The target is a DUF4912 domain-containing protein from Paenibacillus.

Target sequence: MRSIPTSGFELPDRYEKDLLHLMVRDAHTLFVYWEVGNRKRWLCSQHFECDWGVLPKVLRVYDVTGVYFNGNNAHRHFDIETTPEADRWYIHGVSADTVWTVDFGVYTIRRQFVPLLRSGAVHTPRDSAAPWGAPLQPTVPEAQEPGKTPARIRPYDFENFSAYHSWMK

Starting minibinder sequence: SEREKREREAMKELAEMMLELAASEDDEETMRLYEEASRFAKEKEVTDEMALIVYNVLAQYLSPEEAHDIEFYLGLVADAAAQQ

Modelled complex:
């Protein structure tokens, strides 16, 4: 009797990609799943001089309702320290009818947050039905200036930053 | 002041190093560039405030994905400098 071969299919190395999936479970609960790619795992292990698997991990949860999030313009945030081996987490106690995004990262010894992954944004539902004709929260891009094209920045373009001098003062 | 000039020049060089890191697609090159940036940051005594300035300048001109990767590199590099 010929034995059935176990799959010769080798699963992709799950650590080849950086991803952080954020999902709404209900009006007050989010769920996150993440995978950290080998590059960032290696850099962290070298920097902190410890195995990735034991390095403490943090989720930073941002309220980005009505803004185009840029990393430092959330209305508020809170941190959750996960177990070091976790790759998923339920986030409880979030506000209803709010737009959330999440960073996964680590703290330094000096308690500075270093982000590794960022999710897309999700919108928690309302707790109650909206009254007829209730205004939706408008998306107002008043903070966005037309004409800037961040994806076009090159190393030599750095010399043309007029705001650079303003910020250095 | 002379200190402000040195800090400004260090931040400019650090920003260029971060752009090279963001453009790297090879893991070995990325590690080499990271180690170079870490040594530079230690030598120039880069602070968290300097790293934040560099991030804010660069993020204005980068995609969200590129800016987020640079935030990661700057975070590690600034921490390396703070440790000596």
């Amino acid at each position: 009797m010929r034995s059935i071969p176990t799959s010769g299919f080798e699963l992709p190395d799950r650590y080849e990609k950086d991803l952080l999936h954020l999902m709404v479970r209900d009006a007050h609960t989010l769920f996150v799943y993440w995978e950290v790619g080998n590059r960032k795992r290696w850099l962290c292990s070298q920097h902190f001089e410890c195995d990735w698997g034991v390095l403490p991990k943090v989720l930073r949860v941002y309220d980005v309702t009505g803004v185009y999030f840029n990393g430092n313009n959330a209305h508020r945030h809170f941190d959750i320290e996960t177990t070091p081996e976790a790759d998923r987490w339920y986030i409880h106690g979030v506000s209803a009818d709010t737009v959330w995004t999440v960073d996964f990262g680590v703290y330094t010894i000096r308690r500075q947050f270093v982000p590794l992954l960022r999710s897309g944004a999700v919108h928690t539902p309302r707790d109650s039905a909206a009254p007829w004709g209730a205004p939706l929260q408008p998306t107002v891009p008043e903070a966005q200036e037309p004409g800037k094209t961040p994806a076009r920045i090159r190393p030599y373009d750095f010399e043309n930053f007029s705001a650079y001098h303003s910020w250095m003062k | 002041s002379e200190r402000e000039k040195r800090e400004r020049e260090a931040m400019k060089e650090l920003a260029e190093m971060m752009l090279e890191l963001a453009a790297s697609e090879d893991d070995e090159e990325t590690m080499r560039l990271y180690e170079e940036a870490s040594r530079f940051a230690k030598e120039k005594e880069v602070t968290d405030e300097m790293a934040l300035i560099v991030y804010n300048v660069l993020a204005q001109y980068l995609s969200p994905e590129e800016a987020h990767d640079i935030e990661f590199y700057l975070g590690l590099v600034a921490d390396a400098a703070a440790q000596q």

All structures here are computer models, and all effects on binding are predicted from them rather than measured.

## Step 1

What do R8F, D26K and F72L do to the starting design?

They are predicted to be strongly deleterious and are dropped. Phe72, on binder helix 4, nestles among the target's Lys40, Leu43, Cys44, Val114, Pro115 and Leu116. Leucine keeps only Lys40 and Leu116, suggesting that it underfills this largely nonpolar pocket. The other two positions make little or no contact, though their effects are not separated out.

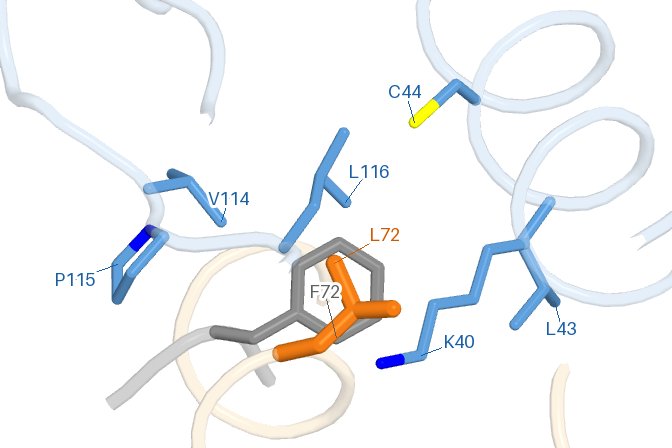
F72L amid target Lys40, Leu43, Cys44 and Val114 to Leu116, with the old side chain gray, the new one orange and target residues blue. In every panel, a dashed line is a polar contact in that particular model; only those that persist from model to model count as bonds in the text.

## Step 2

How does the starting design fare with M11W, Y55N and A80N?

The predicted effect is deleterious, so it stays as it was. On helix 3, Tyr55 hydrogen-bonds to the backbone of target Asn70, which the shorter asparagine apparently cannot reach. The binder's new Trp11 gains contact with target Phe161, while position 80 still only grazes target His47.

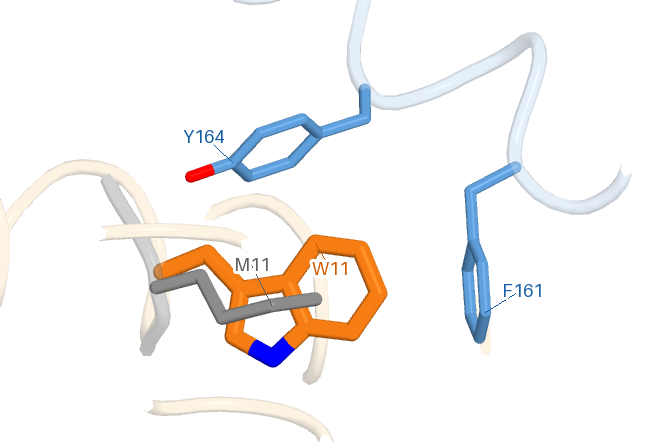
M11W near target Phe161 and Tyr164, with the old binder overlaid on the new pose.

## Step 3

What happens with D27E, I53T and H68L?

This set is predicted to be beneficial and becomes the best design so far. On helix 4, Leu68 lies against target Pro115, Leu116, Leu117 and Arg118 as histidine did, and may better suit that mostly nonpolar stretch. Binder residue 27 gives up its salt bridge to target Arg39, but binder Asp69 forms one instead. Position 53 has no consistent contact either way. No single mutation can be credited.

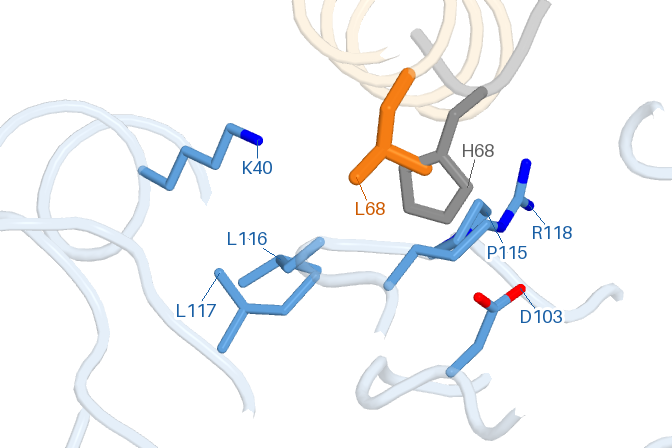
H68L beside target Pro115, Leu116, Leu117 and Arg118.

## Step 4

What follows from adding Y73W, L76E and D79Q, all on helix 4?

The prediction is strongly deleterious, and none is kept. The variant cannot be placed reliably on the target, so only the old contacts offer clues. Binder Leu76 sits among target Leu43, His47, Phe48 and Val114, where burying a charged glutamate would probably be costly. D79Q also removes the charge that pairs with target Arg110, and Y73W enlarges a ring resting on target Leu43.

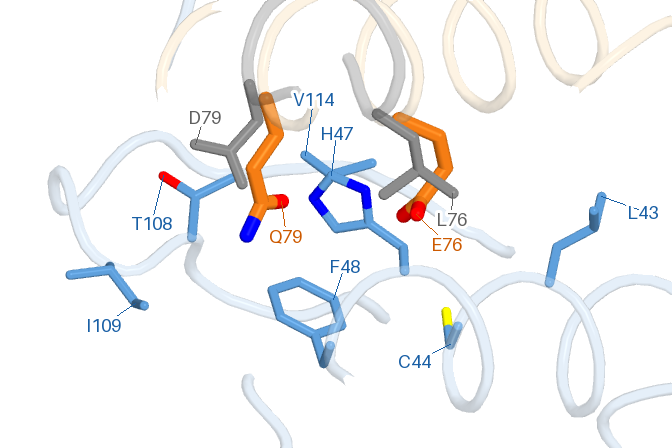
L76E and D79Q overlaid on the earlier pose, near target Leu43, His47, Phe48, Thr108 and Val114.

## Step 5

How do E27K, D79E and A82I compare with the best design so far?

They are predicted to be deleterious and are set aside. Binder Glu79 hydrogen-bonds to target His47, Thr108 and the Ile109 backbone, but lacks aspartate's salt bridge to Arg110. Length may therefore matter here as well as charge. Binder Lys27 gains contact with target Trp42, and Ile82 meets target Arg110 as alanine did.

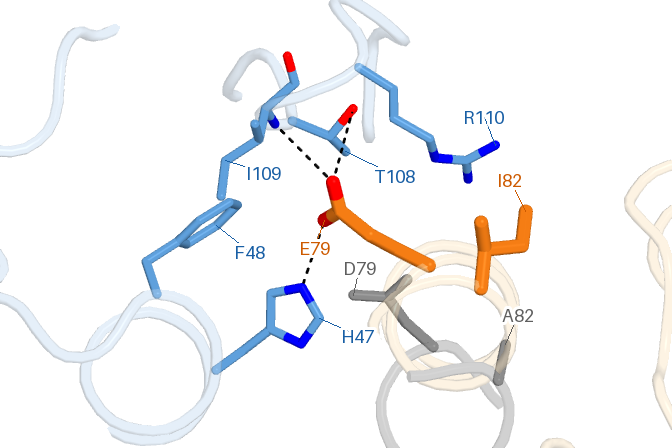
D79E and A82I with target His47, Thr108, Ile109 and Arg110.

## Step 6

What is the effect of N56D, L58M and D79N?

The trio is predicted to be deleterious, leaving the step 3 design in place. Binder Asn79 hydrogen-bonds to target His47 and Arg110, but a neutral amide cannot form a salt bridge. On helix 3, Asp56 loses asparagine's hydrogen bond to target Asn72. Either loss could contribute, whereas position 58 has no lasting contact before or after.

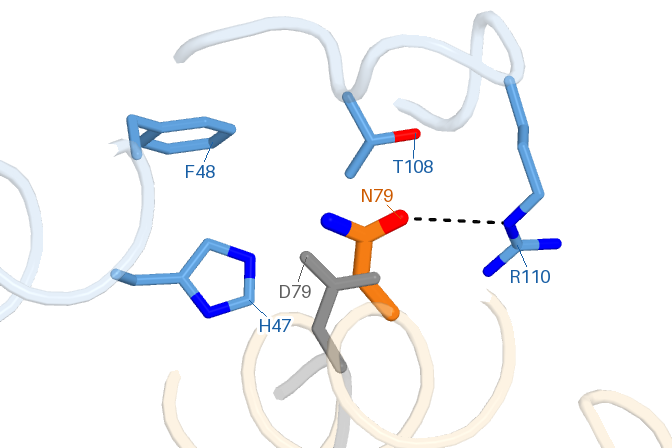
D79N among target His47, Phe48, Thr108 and Arg110.

## Step 7

Where do L52Q, Y61R and G75M leave the design?

Their predicted effect is neutral, and they are not carried forward. Met75 gives helix 4 a side chain that reaches target Phe113 and Val114. Meanwhile, binder residue 61 loses contact with target His165, and residue 52 loses a faint touch on target Asn72. The binder's hydrogen bond to Asn70 and salt bridge to Arg118 also disappear, so gains and losses may cancel.

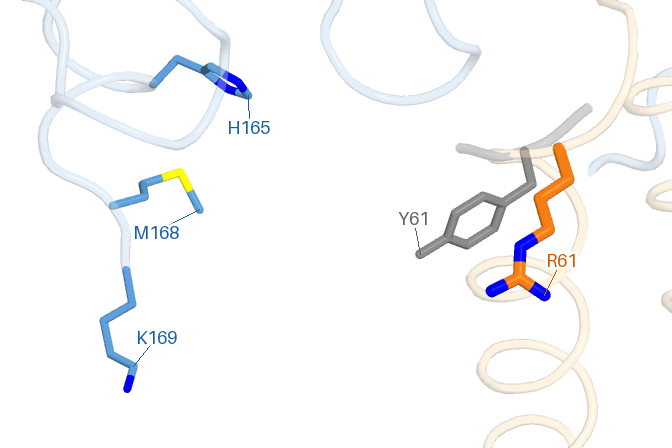
Y61R near target His165, Met168 and Lys169.

## Step 8

What comes of pairing Y34T with N56L?

The pair is predicted to be strongly deleterious and is discarded. On helix 2, Tyr34 leans on target Leu43, which threonine hardly reaches. Binder Leu56 has no polar side-chain group to keep the hydrogen bond with target Asn72. The binder also shifts and loses contacts with target Arg39. Which loss matters most is unresolved.

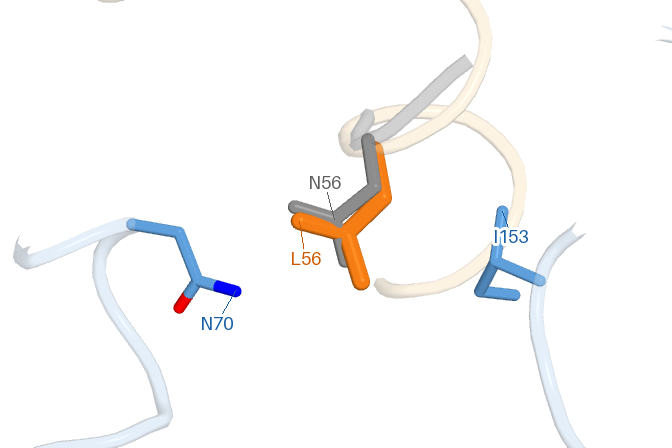
N56L near target Asn70 and Ile153, with the old binder overlaid on the new pose.

## Step 9

How does the design respond to M11P, Y34L and A78I?

The combination is predicted to be neutral, so the step 3 design stands. Binder Leu34 only brushes target Leu43, suggesting that the ring can be spared in this setting and may not alone explain step 8. On helix 1, Pro11 gains contact with target Tyr156, which might compensate, although proline usually strains a helix. Binder residue 78 stays peripheral.

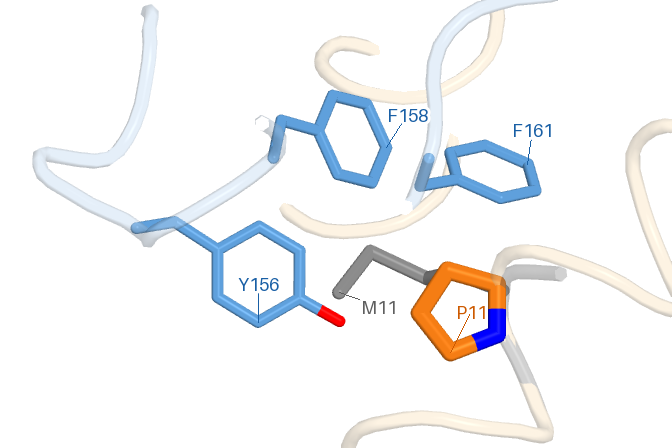
M11P near target Tyr156, Phe158 and Phe161, with the old binder overlaid on the new pose.

## Step 10

What results from D48S, Q60L and F72L?

A strongly deleterious effect is predicted, and all three are dropped. The binder adopts a different pose, with Leu72 losing target Leu43, Cys44 and Val114 while picking up Tyr164. Binder Ser48 cannot keep aspartate's salt bridge to target Arg110, and position 60 remains unengaged. Both sets containing F72L fare very poorly, which points to a need for the larger ring without proving it.

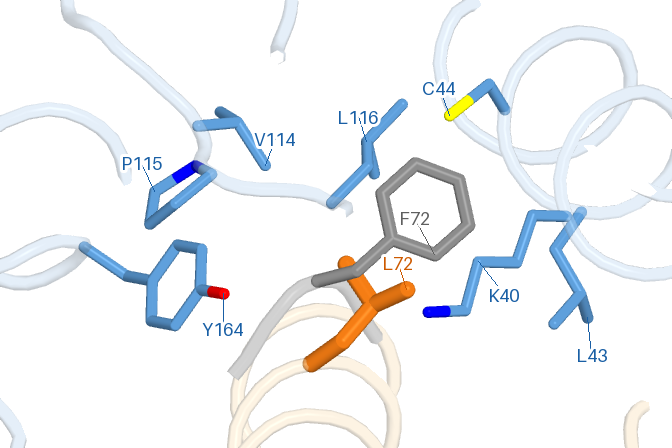
F72L with target Lys40, Leu43, Cys44, Val114, Leu116 and Tyr164.

## Step 11

What do Y34F, D48E and Y73Q bring?

They are predicted to be deleterious and are not retained. Binder Phe34 preserves the contact with target Leu43, but Gln73 trades its own for a hydrogen bond to target Arg39. Binder Glu48 loses the salt bridge to target Arg110 despite keeping its charge. That loss and the thinner cover over Leu43 are plausible causes.

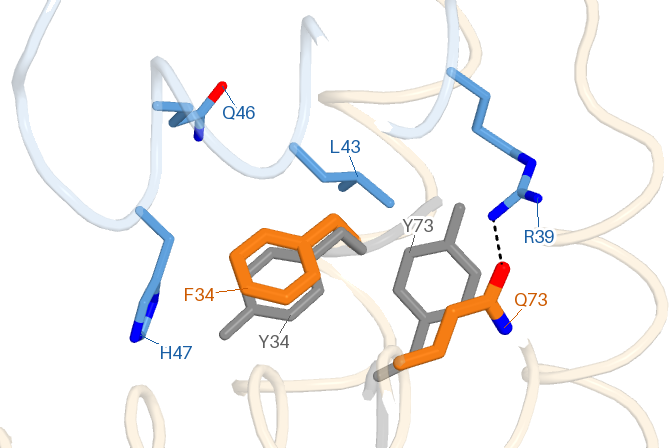
Y34F and Y73Q near target Arg39, Leu43, Gln46 and His47, with the old binder overlaid on the new pose.

## Step 12

How do L76I and D79Y play out?

Together they are predicted to be strongly deleterious, and neither is kept. No dependable pose emerges, so the new contacts are unknown. Isoleucine branches close to the backbone and may fit poorly between target Leu43 and Phe48. Tyrosine puts an uncharged, bulky ring where binder Asp79 paired with target Arg110.

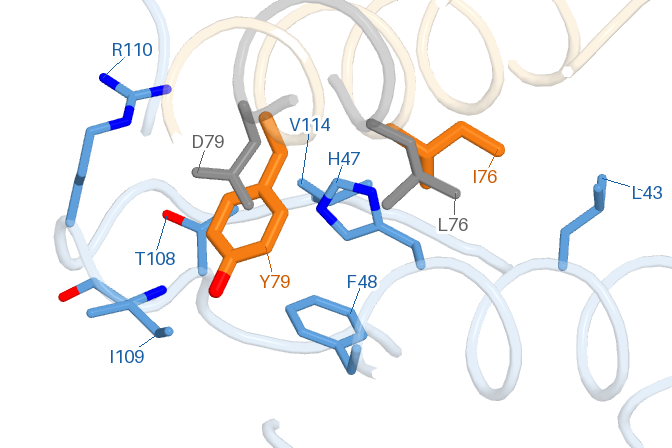
L76I and D79Y overlaid on the earlier pose, near target Leu43, His47, Phe48, Thr108 and Arg110.

## Step 13

What difference, if any, do Y55K and A78M make?

The pair is predicted to be beneficial and joins the step 3 mutations in the best design so far. Binder Lys55 keeps tyrosine's hydrogen bond to the target's Asn70 backbone, and Met78, like alanine, only skims target Arg110. These local contacts do not explain the gain. A shift in pose might, as it brings binder Leu19 onto target Trp167, and binder Glu27 and Thr30 onto target Trp42.

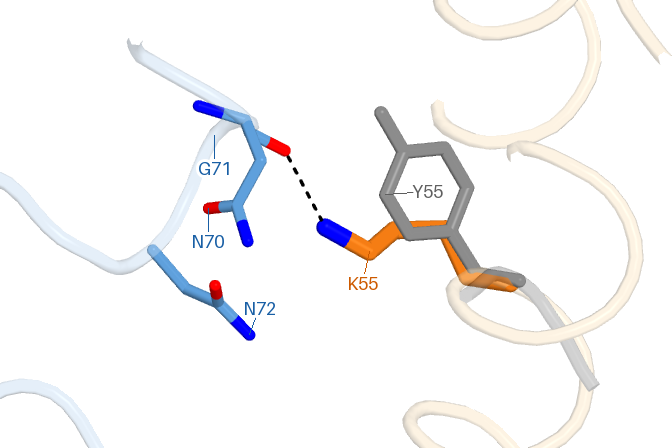
Y55K beside target Asn70, Gly71 and Asn72, with the old binder overlaid on the new pose.

## Step 14

What happens when E16Q and E71K are added?

The result is predicted to be strongly deleterious, so both are rejected. On helix 4, Glu71 rests on target Pro115 and forms a salt bridge with Arg118. Lysine places a positive charge beside that arginine, and the likely repulsion may outweigh its new salt bridge to target Glu159. Binder residue 16 loses only a glancing contact with target Phe161.

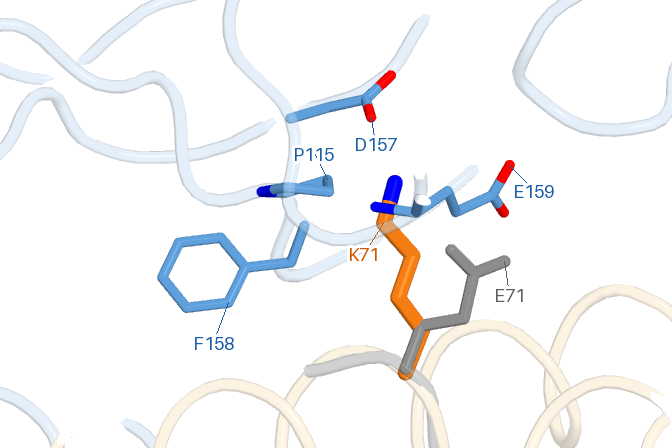
E71K near target Pro115 and Asp157 to Glu159, with the old binder overlaid on the new pose.

## Step 15

How does the design fare with Q60R, D79N and A80I?

These mutations are predicted to be deleterious and are left out. Binder Arg60 gains contact with target Tyr164, and Ile80 with target His47. Binder Asn79, however, loses the salt bridge to target Arg110 and the hydrogen bonds to the loop from Thr108 to Arg110. The added packing seems not to repay that loss.

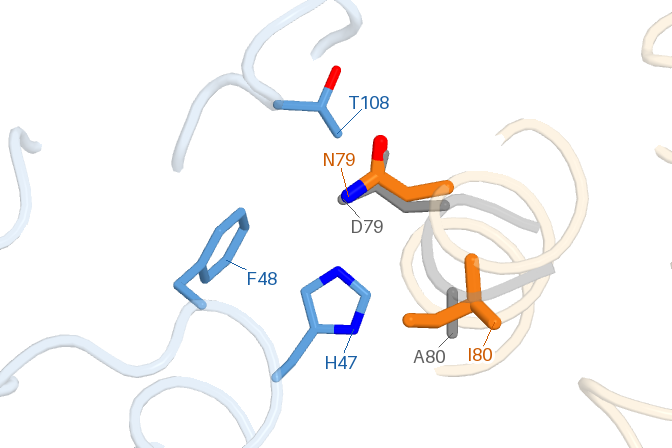
D79N and A80I near target His47, Phe48 and Thr108, with the old binder overlaid on the new pose.

## The resulting design

The best design overall comes from step 13. It carries D27E, I53T, Y55K, H68L and A78M, which together are predicted to be strongly beneficial relative to the start, and its interface is modelled with confidence.

Final sequence: SEREKREREAMKELAEMMLELAASEDEEETMRLYEEASRFAKEKEVTDEMALTVKNVLAQYLSPEEALDIEFYLGLVMDAAAQQ

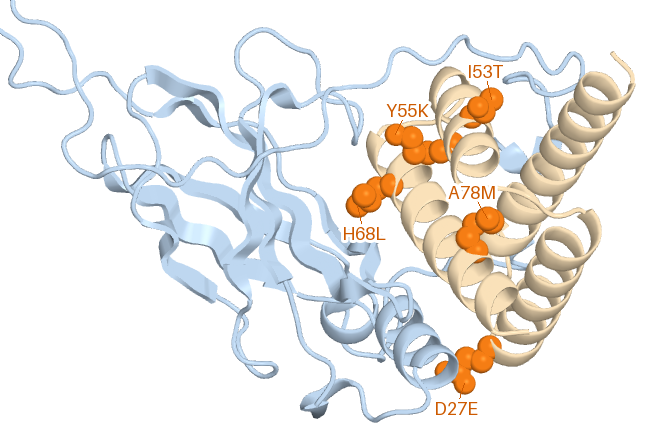
The final complex, with the target pale blue, the binder pale orange and side chains that differ from the start as orange spheres.

## What this target wants

The predictions favor an interface built around binder helix 4. Phe72 and Leu76 fill the nonpolar surface around target Leu43, Phe48 and Leu116, flanked by Leu68 and Tyr73. Two binder acids meet target arginines: Glu71 pairs with Arg118, and Asp79 with Arg110. Every set that replaces Asp79 fares worse, even with glutamate.

Elsewhere on the binder, the models favor aspartate at 48, a long hydrogen-bond donor at 55 and asparagine at 56, while position 34 appears more tolerant. They argue against shrinking Phe72, putting charge or branching near the backbone at 76, reversing the charge at 71, or altering Asp79. Since mutations always come in groups here, each of these preferences remains an inference.